The target is the head-tail adaptor protein of Paremcibacter congregatus.

Target sequence: MTRALHEKIICQKPVLLASGAGEQHDSWEDIAEVWAAATRVSDRPETEARQTRFTTSYRLLMRHQDILEETRRILWRGKIYQVTGMGQPNARGQMLEIMVREELPA

Starting binder, a nanobody numbered sequentially along its chain: QVQLQESGGGLVQPGGSLRLSCAASGDISRFLIMGWYRQSPGKQRELVATIINGRLTYHVYSVKGRFTISRENAKNAWYLQMNSLKPEDTGVYYCHAIDKSDRNSWGQGTQVTVSS

Computed backbone of the complex, before any changes:
């Protein structure tokens, strides 16, 4: 363990098997529930004051598992996050880093 | 749209307990996320506790160990048990849900006042 992993998250992937069966293209499937470390990331200047919705980005660090590479959405702390990036923070591949941004309500 | 209705608020002394209930007009198995928010006078509405997928719970630090979110599928309801209440817990409490199509629903709120 390189860092305390005390945030519980749910990793999801899109449902891909329903292309001919109707409205399952927008549904999500849980692939794992894992522990992660979360770091807030500021990607935008704080001077944007247009009354538009503000989004928060995080870097989520977790132990690597092959299935997690399919992650495209994360549920965490009662919110929905879109995956915006993914990488391995060290050369040994023990850890996976997923970048996420809060998905605003429609 | 699903309608949500809170109940169980009121006036209580510090150290007391209250149990909030959120009743849904439809089957709560449709919800991806169920939760509670609160708004104190002059402040923004803030998250208090949530359940994801009907099982994964989260409580904000300021209430952890004192408040417990739970659900009861048979009654189409979820709850917030509030113990060891403090004056800073005073506010309007709202139930909140996100369905599997990512649509948000909110209740109208119930007042909780913690005062001696």
């Amino acid at each position: 363990m390189t860092r305390a992993l005390h945030e519980k998250i749910i990793c999801q992937k899109p449902v891909l098997l329903a292309s001919g069966a109707g409205e399952q293209h927008d549904s999500w499937e849980d692939i794992a529930e894992v522990w992660a470390a979360a770091t807030r990331v500021s990607d935008r200047p704080e001077t944007e004051a247009r009354q538009t919705r503000f989004t928060t980005s995080y870097r989520l660090l977790m132990r690597h598992q092959d299935i997690l590479e399919e992650t495209r959405r994360i549920l965490w702390r009662g919110k929905i996050y879109q995956v915006t990036g993914m990488g391995q923070p060290n050369a040994r591949g023990q850890m996976l880093e997923i970048m996420v941004r809060e998905e605003l309500p429609a | 749209q699903v309608q949500l209705q809170e109940s169980g608020g009121g006036l209580v002394q510090p150290g007391g307990s209250l149990r909030l209930s959120c009743a849904a007009s439809g089957d709560i198995s449709r919800f991806l996320i169920m939760g509670w928010y609160r708004q104190s006078p002059g402040k923004q509405r803030e998250l208090v506790a949530t359940i994801i997928n009907g099982r994964l719970t989260y409580h904000v630090y300021s209430v952890k160990g004192r408040f417990t979110i739970s659900r009861e599928n048979a009654k189409n309801a979820w709850y917030l048990q509030m113990n060891s209440l403090k004056p800073e817990d005073t506010g309007v409490y709202y139930c909140h849900a996100i369905d599997k199509s990512d649509r948000n629903s909110w209740g109208q709120g119930t007042q909780v006042t913690v005062s001696s």

Every structure and effect described here is a model's prediction, with no laboratory measurement behind it.

## Trial 1

Problem: What does L32Q, in the binder's CDR1 loop, do to the starting design?

Solution: The predicted effect is neutral, so the starting design remains the incumbent, the best so far. Binder Leu32 rests against target Leu75. Glutamine keeps that contact and adds a hydrogen bond to target Gln12. Elsewhere, binder Ser101 gains a hydrogen bond to the backbone of target Asp26, while binder Ile33 leaves target Lys79. The gains and losses may cancel.

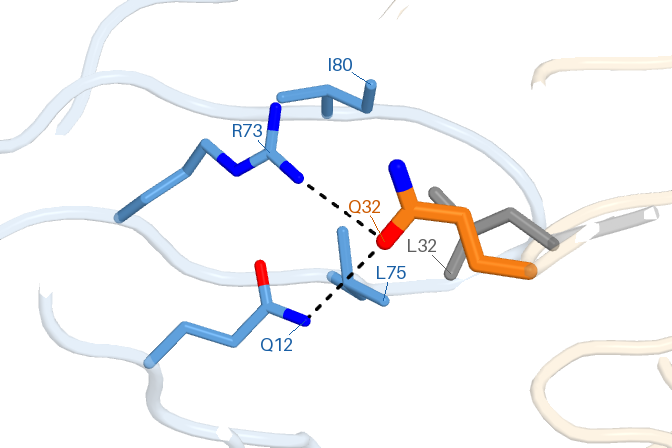
L32Q, with the old side chain in gray, the new one in orange, and target Gln12, Arg73, Leu75 and Ile80 in blue. Dashes in these pictures mark polar contacts in a single prediction; the description keeps to bonds found in a majority of the models.

## Trial 2

Problem: How does N53H+D102N, spanning CDR2 and CDR3, compare with the incumbent?

Solution: It is more likely to bind, by the model, and both edits carry forward. Binder His53 keeps asparagine's hydrogen bond to target Asp30 and adds packing against that residue, Ile10 and Leu75. Binder Asp102 has a salt bridge to target Arg73 but sits near the negative target Glu103. Asn102 instead contacts target Ile80 and Pro105 and hydrogen-bonds to the target backbone at Glu103, Leu104 and Ala106. Removing the charge may let CDR3 settle against the target's tail, though neither edit is isolated.

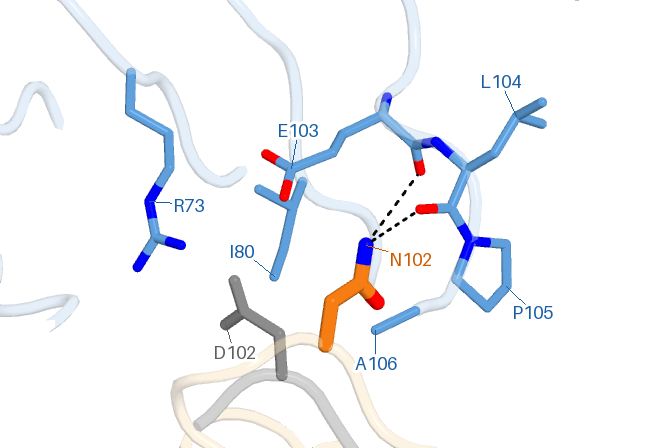
D102N with target Arg73, Ile80 and Glu103 through Ala106.

## Trial 3

Problem: What happens when I52M puts an unbranched side chain into CDR2?

Solution: The predicted effect is strongly negative, and the edit is dropped. Binder Ile52 nestles against target Leu75, Trp76 and Gly78. With methionine, the model cannot place the binder reliably, so no new contacts explain why this sequence fares poorly.

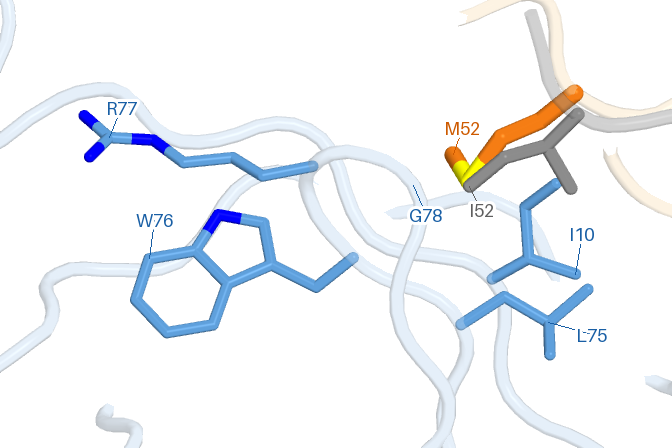
I52M beside target Ile10 and Leu75 through Gly78.

## Trial 4

Problem: H53N+K100D restores the original asparagine in CDR2 and reverses a charge in CDR3. What follows?

Solution: The variant is less likely to bind, by the model, so the incumbent stays. Binder Asn53 retains target Ile10 and the hydrogen bond to target Asp30, but lacks histidine's packing against Asp30 and Leu75. Where binder Lys100 only grazes target Arg73, Asp100 makes a salt bridge and a backbone hydrogen bond. Binder Ile52 also gains target Ile10. The lost packing may outweigh these gains, but either edit could be responsible.

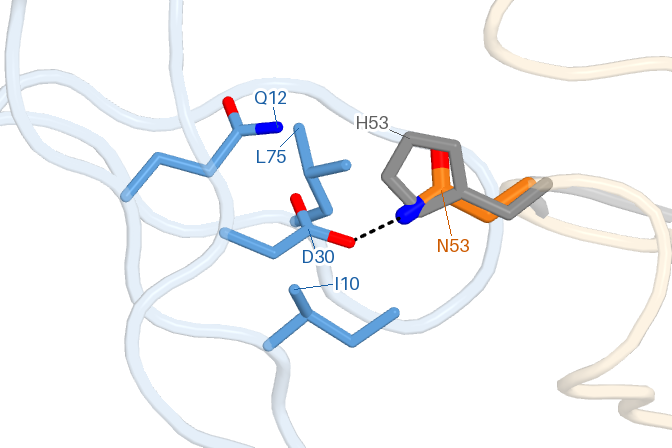
H53N near target Ile10, Gln12, Asp30 and Leu75.

## Trial 5

Problem: How does the CDR2 pair I52F+H53N fare?

Solution: Its predicted effect is large and negative, and neither edit is kept. In the incumbent, Ile52 meets target Leu75, Trp76 and Gly78, while His53 meets target Ile10, Asp30 and Leu75. The variant has no dependable docking. Asn53 allows docking in trial 4, so suspicion falls on the rigid phenylalanine ring, although it is not tested alone.

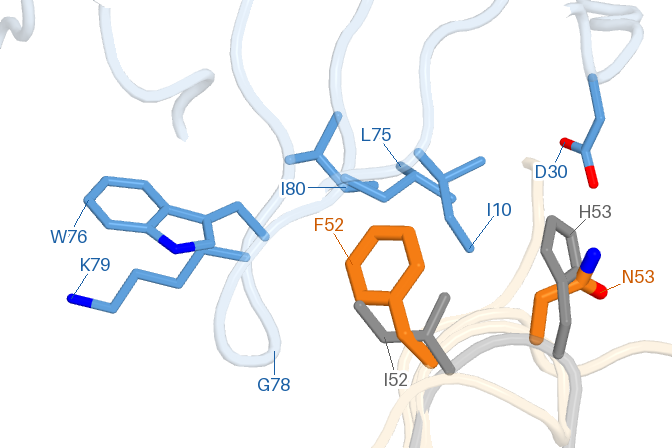
I52F+H53N laid onto the earlier design's pose, with target Ile10, Asp30, Leu75, Trp76 and Gly78.

## Trial 6

Problem: What comes of L32K+N102M, which adds a charge to CDR1 and a hydrophobic side chain to CDR3?

Solution: By the model, this design is far less likely to bind, and it is set aside. Binder Leu32 covers target Leu75 and Ile80, and binder Asn102 holds the target's tail through hydrogen bonds. The variant's placement is uncertain. Lysine may be costly on a hydrophobic patch, but this trial cannot separate the edits.

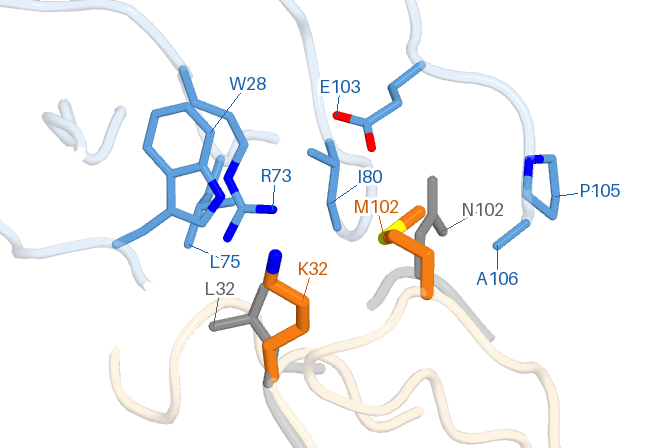
L32K+N102M laid onto the earlier design's pose, with target Leu75, Ile80, Glu103, Pro105 and Ala106.

## Trial 7

Problem: What is the effect of Y58P+I98T, in CDR2 and CDR3?

Solution: The predicted effect is sharply negative, leaving the incumbent in place. Binder Tyr58 leans on target Arg77, and binder Ile98 lightly brushes target Gly78 and Ile80. No trustworthy complex emerges for the variant. Proline removes an aromatic ring and constrains the backbone, while threonine is smaller and more polar than isoleucine. Either change could matter.

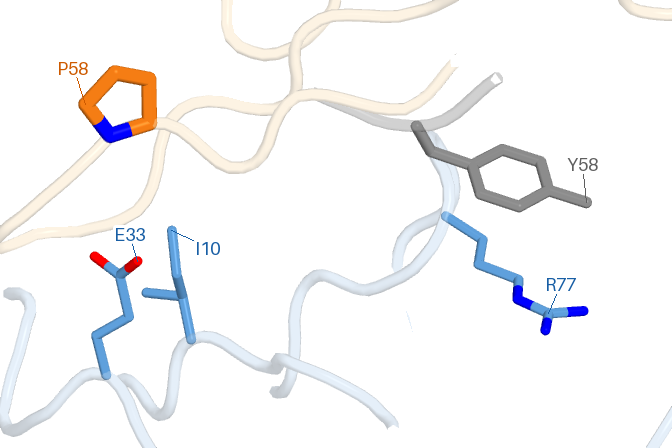
Y58P laid onto the earlier design's pose, with target Ile10, Glu33 and Arg77.

## Trial 8

Problem: How do the same positions respond to Y58H+I98Y?

Solution: The design is much less likely to bind, by the model, and is discarded. Its position on the target is unresolved. Histidine may cover target Arg77 less well than binder Tyr58 does, or binder Tyr98 may crowd target Gly78 and Ile80, which isoleucine only skims. Both readings are inferences.

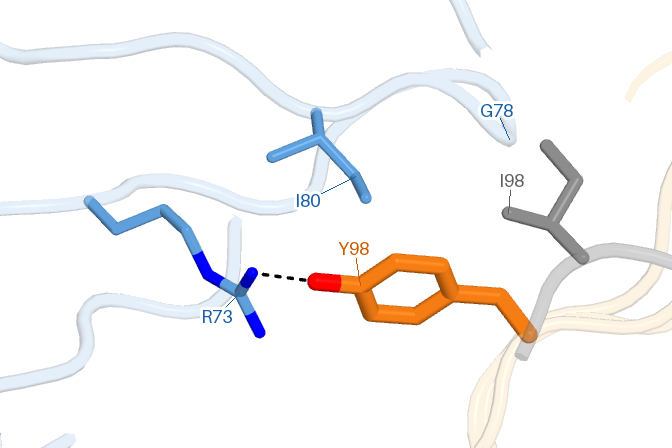
I98Y with target Arg73, Gly78 and Ile80.

## Trial 9

Problem: I33F+L56F brings aromatic rings into CDR1 and CDR2. What results?

Solution: A large negative effect is predicted, so the incumbent stands. Binder Ile33 lies against target Gly78 and Lys79, and binder Leu56 against target Lys8 and Ile10. The model finds no convincing arrangement for the variant. Packing against glycine means approaching the backbone closely, which may leave little room for a ring, though either edit could be the cause.

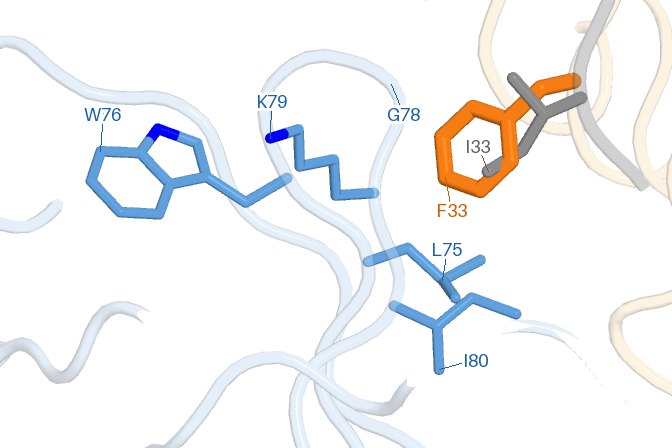
I33F beside target Leu75, Trp76, Gly78, Lys79 and Ile80.

## Trial 10

Problem: What does I52L+N104I, in CDR2 and CDR3, do?

Solution: It makes the design far less likely to bind, by the model, and is not retained. Binder Ile52 fits against target Leu75, Trp76 and Gly78, and binder Asn104 touches target Pro105. The variant cannot be positioned with confidence. Leucine's different branching or the loss of asparagine's polar group might be responsible.

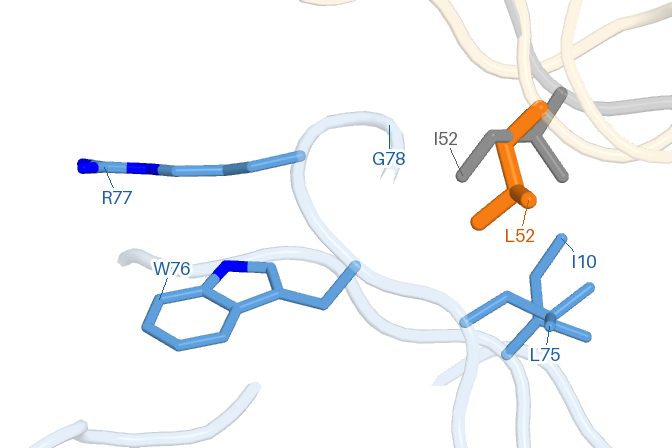
I52L laid onto the earlier design's pose, with target Ile10 and Leu75 through Gly78.

## Trial 11

Problem: How does the CDR3 edit N102M fare alone?

Solution: The predicted effect is positive, and this design becomes the incumbent. Binder Met102 gives up asparagine's hydrogen bonds to the backbone of target Glu103 and Leu104. It keeps target Ile80, Pro105 and the backbone pairing with Ala106, and now lies along Glu103.

Nearby, binder Ile33 reaches target Ile80, binder Ile98 reaches target Pro105, and binder Asn104 pairs its backbone with target Ala106. A flexible hydrophobic side chain seems to suit this patch. Trial 6 differs only by L32K, which implicates the lysine in that result.

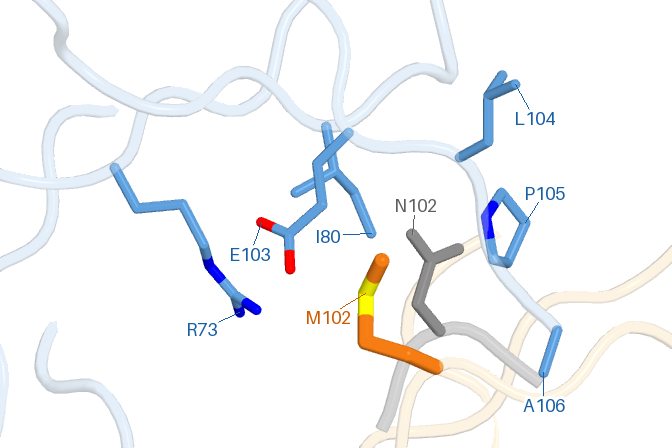
N102M with target Arg73, Ile80 and Glu103 through Ala106.

## Trial 12

Problem: What happens when neighboring CDR2 residues change together in I52M+H53S?

Solution: By the model, the variant is more likely to bind, and both edits join the incumbent. Binder Met52 keeps isoleucine's contacts with target Leu75, Trp76 and Gly78 and adds Arg77. Binder Ser53 sheds histidine's packing but preserves the hydrogen bond to target Asp30. Binder Leu56 gains target Ile9, while binder Ile33 loses target Lys79.

In trial 3, I52M is strongly unfavorable beside His53. The smaller serine may make room for methionine, although Met102 is also new since then. An edit's value can depend on the sequence around it.

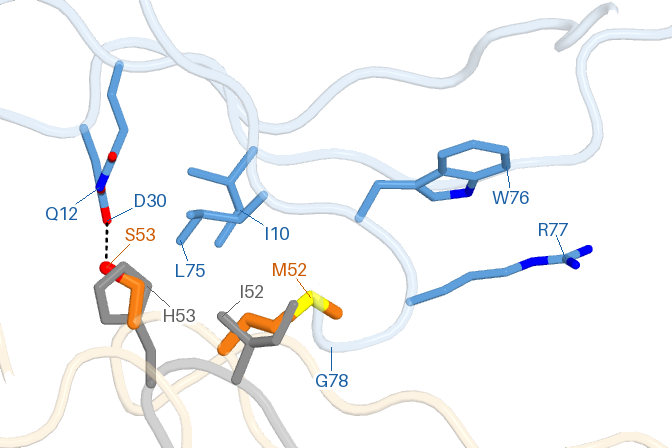
I52M+H53S with target Ile10, Asp30 and Leu75 through Gly78.

## Trial 13

Problem: How does L32K+M102H, in CDR1 and CDR3, compare with the incumbent?

Solution: The predicted effect is strongly negative, and both edits are dropped. Binder Lys32 keeps target Leu75, loses Ile80 and forms a salt bridge with Asp30. Meanwhile, binder Ser53 and Arg55 lose their bonds to that aspartate, and binder Ile33 leaves target Ile80. Binder His102 hydrogen-bonds to target Arg73 and Glu103 but lacks methionine's hold on Ile80, Pro105 and Ala106. The new polar contacts apparently cannot repay what they displace.

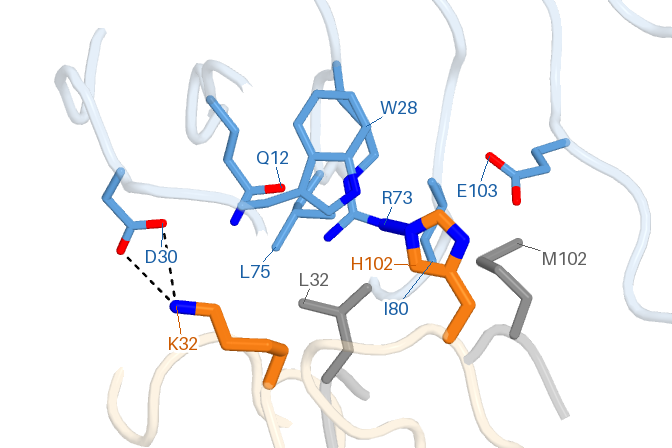
L32K+M102H with target Asp30, Arg73, Leu75, Ile80 and Glu103.

## Trial 14

Problem: I33L swaps one isomer for another in CDR1. What is the effect?

Solution: The design is far less likely to bind, by the model, so Ile33 stays. That binder residue sits against target Gly78 and Ile80, whereas the leucine variant has no reliable placement. Size and hydrophobicity hardly change, which suggests that shape matters here, particularly branching next to the backbone.

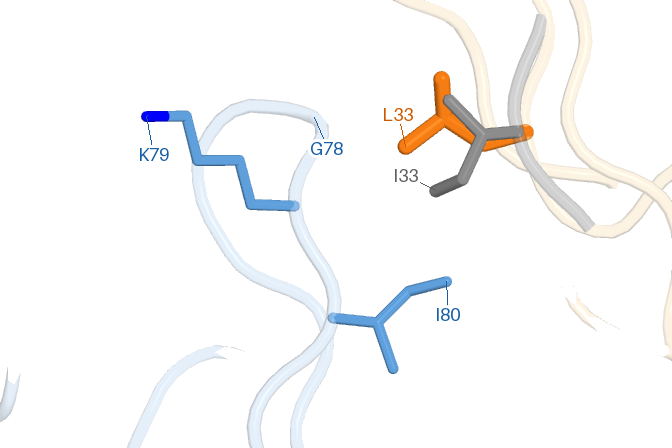
I33L laid onto the earlier design's pose, with target Gly78, Lys79 and Ile80.

## Trial 15

Problem: What follows from S53D+L56G in CDR2?

Solution: The predicted effect is large and negative, and the incumbent holds. Binder Ser53 bonds to target Asp30, and binder Leu56 covers target Lys8, Ile9 and Ile10. Neither replacement keeps a stable contact.

The binder shifts: its Leu32, Ile33 and Met52 lose target Leu75, Gly78 and Trp76, respectively. Binder Leu47 and Met52 now meet target Lys79, and binder Arg55 meets target Leu75. Repulsion between the aspartates and the loss of leucine's packing are both plausible causes.

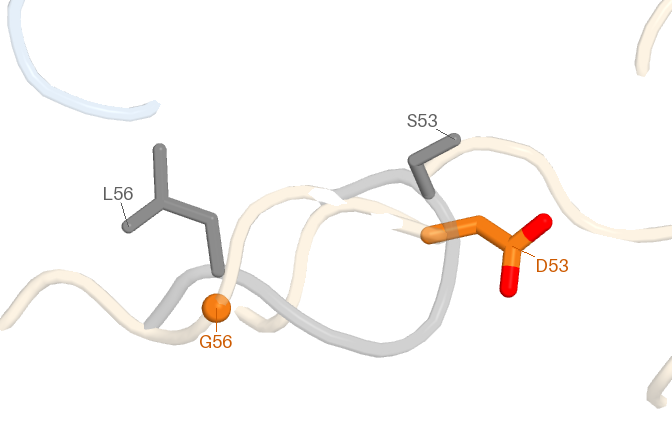
S53D+L56G, with the old binder laid onto the new pose.

## Trial 16

Problem: How does CDR2 respond to S53Y alone?

Solution: By the model, the variant is much less likely to bind, so serine is retained. Binder Tyr53 presses against target Asp30 without serine's hydrogen bond. Binder Ile33 gains target Lys79 and binder Leu56 gains target Glu33, to no net benefit. Asparagine, histidine and serine can all make the missing bond, so its loss is a likely cause, perhaps along with crowding beside binder Met52.

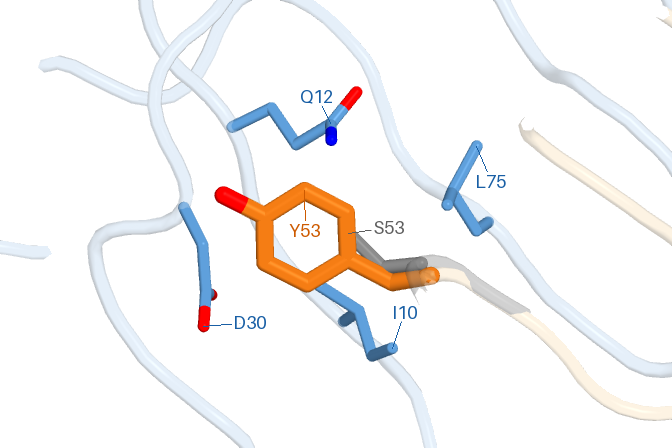
S53Y near target Ile10, Gln12, Asp30 and Leu75.

## Trial 17

Problem: What does I33V+R103K, in CDR1 and CDR3, change?

Solution: The design is about as likely to bind as before, by the model, and the incumbent stays. Binder Val33 keeps target Gly78 but no longer reaches Ile80. Binder Lys103, like the arginine, makes only glancing contact with target Ala106. Valine shares isoleucine's branching next to the backbone, which may explain why it is tolerated when leucine is not.

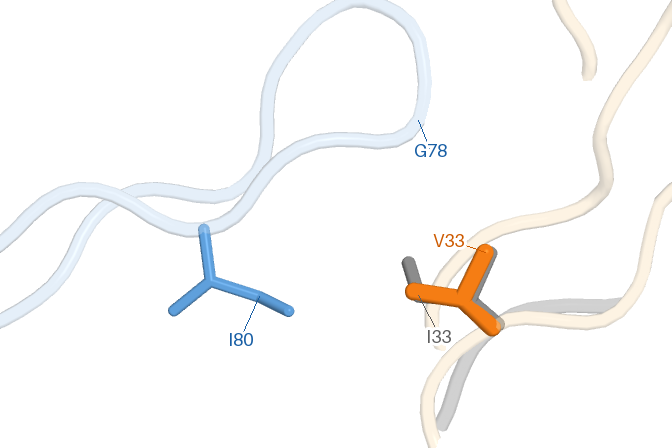
I33V with target Gly78 and Ile80.

## What the predictions favor

The best design comes from trial 12 and carries I52M+N53S+D102M relative to the start. It is far more likely to bind than the starting design, by the model, and its interface is predicted with confidence.

Final sequence: QVQLQESGGGLVQPGGSLRLSCAASGDISRFLIMGWYRQSPGKQRELVATIMSGRLTYHVYSVKGRFTISRENAKNAWYLQMNSLKPEDTGVYYCHAIDKSMRNSWGQGTQVTVSS

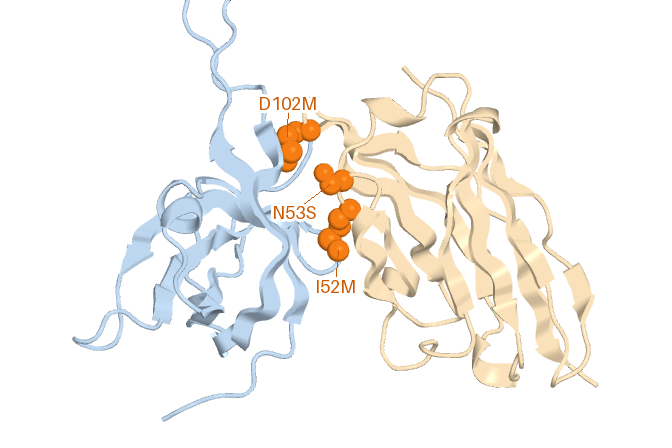
The final complex, with the target in pale blue, the binder in pale orange and the side chains that differ from the start as orange spheres.

The predictions favor hydrophobic cover over the target from Leu75 to Ile80. The binder supplies it with leucine at 32, a beta-branched isoleucine or valine at 33, and isoleucine at 52 or, in the best design, methionine paired with Ser53. Binder position 53 suits a compact hydrogen-bond donor for target Asp30, supported by binder Arg55, which forms salt bridges with target Asp30 and Glu33.

At the target's tail, methionine is the favored residue at binder position 102, lying against target Ile80, Glu103 and Pro105. Its backbone and that of binder Asn104 pair with target Ala106. Binder Leu56, Tyr58 and Ile98 add further packing and seem worth keeping, though each is edited only as part of a pair.

The predictions argue against lysine at binder position 32, leucine at 33, tyrosine at 53, and Met52 alongside His53 and Asn102. Paired edits also cast doubt on aspartate at 53 or 102 and on aromatic rings at 33, 52, 56 or 98. In these trials, a new salt bridge brings no predicted gain when existing packing is lost with it.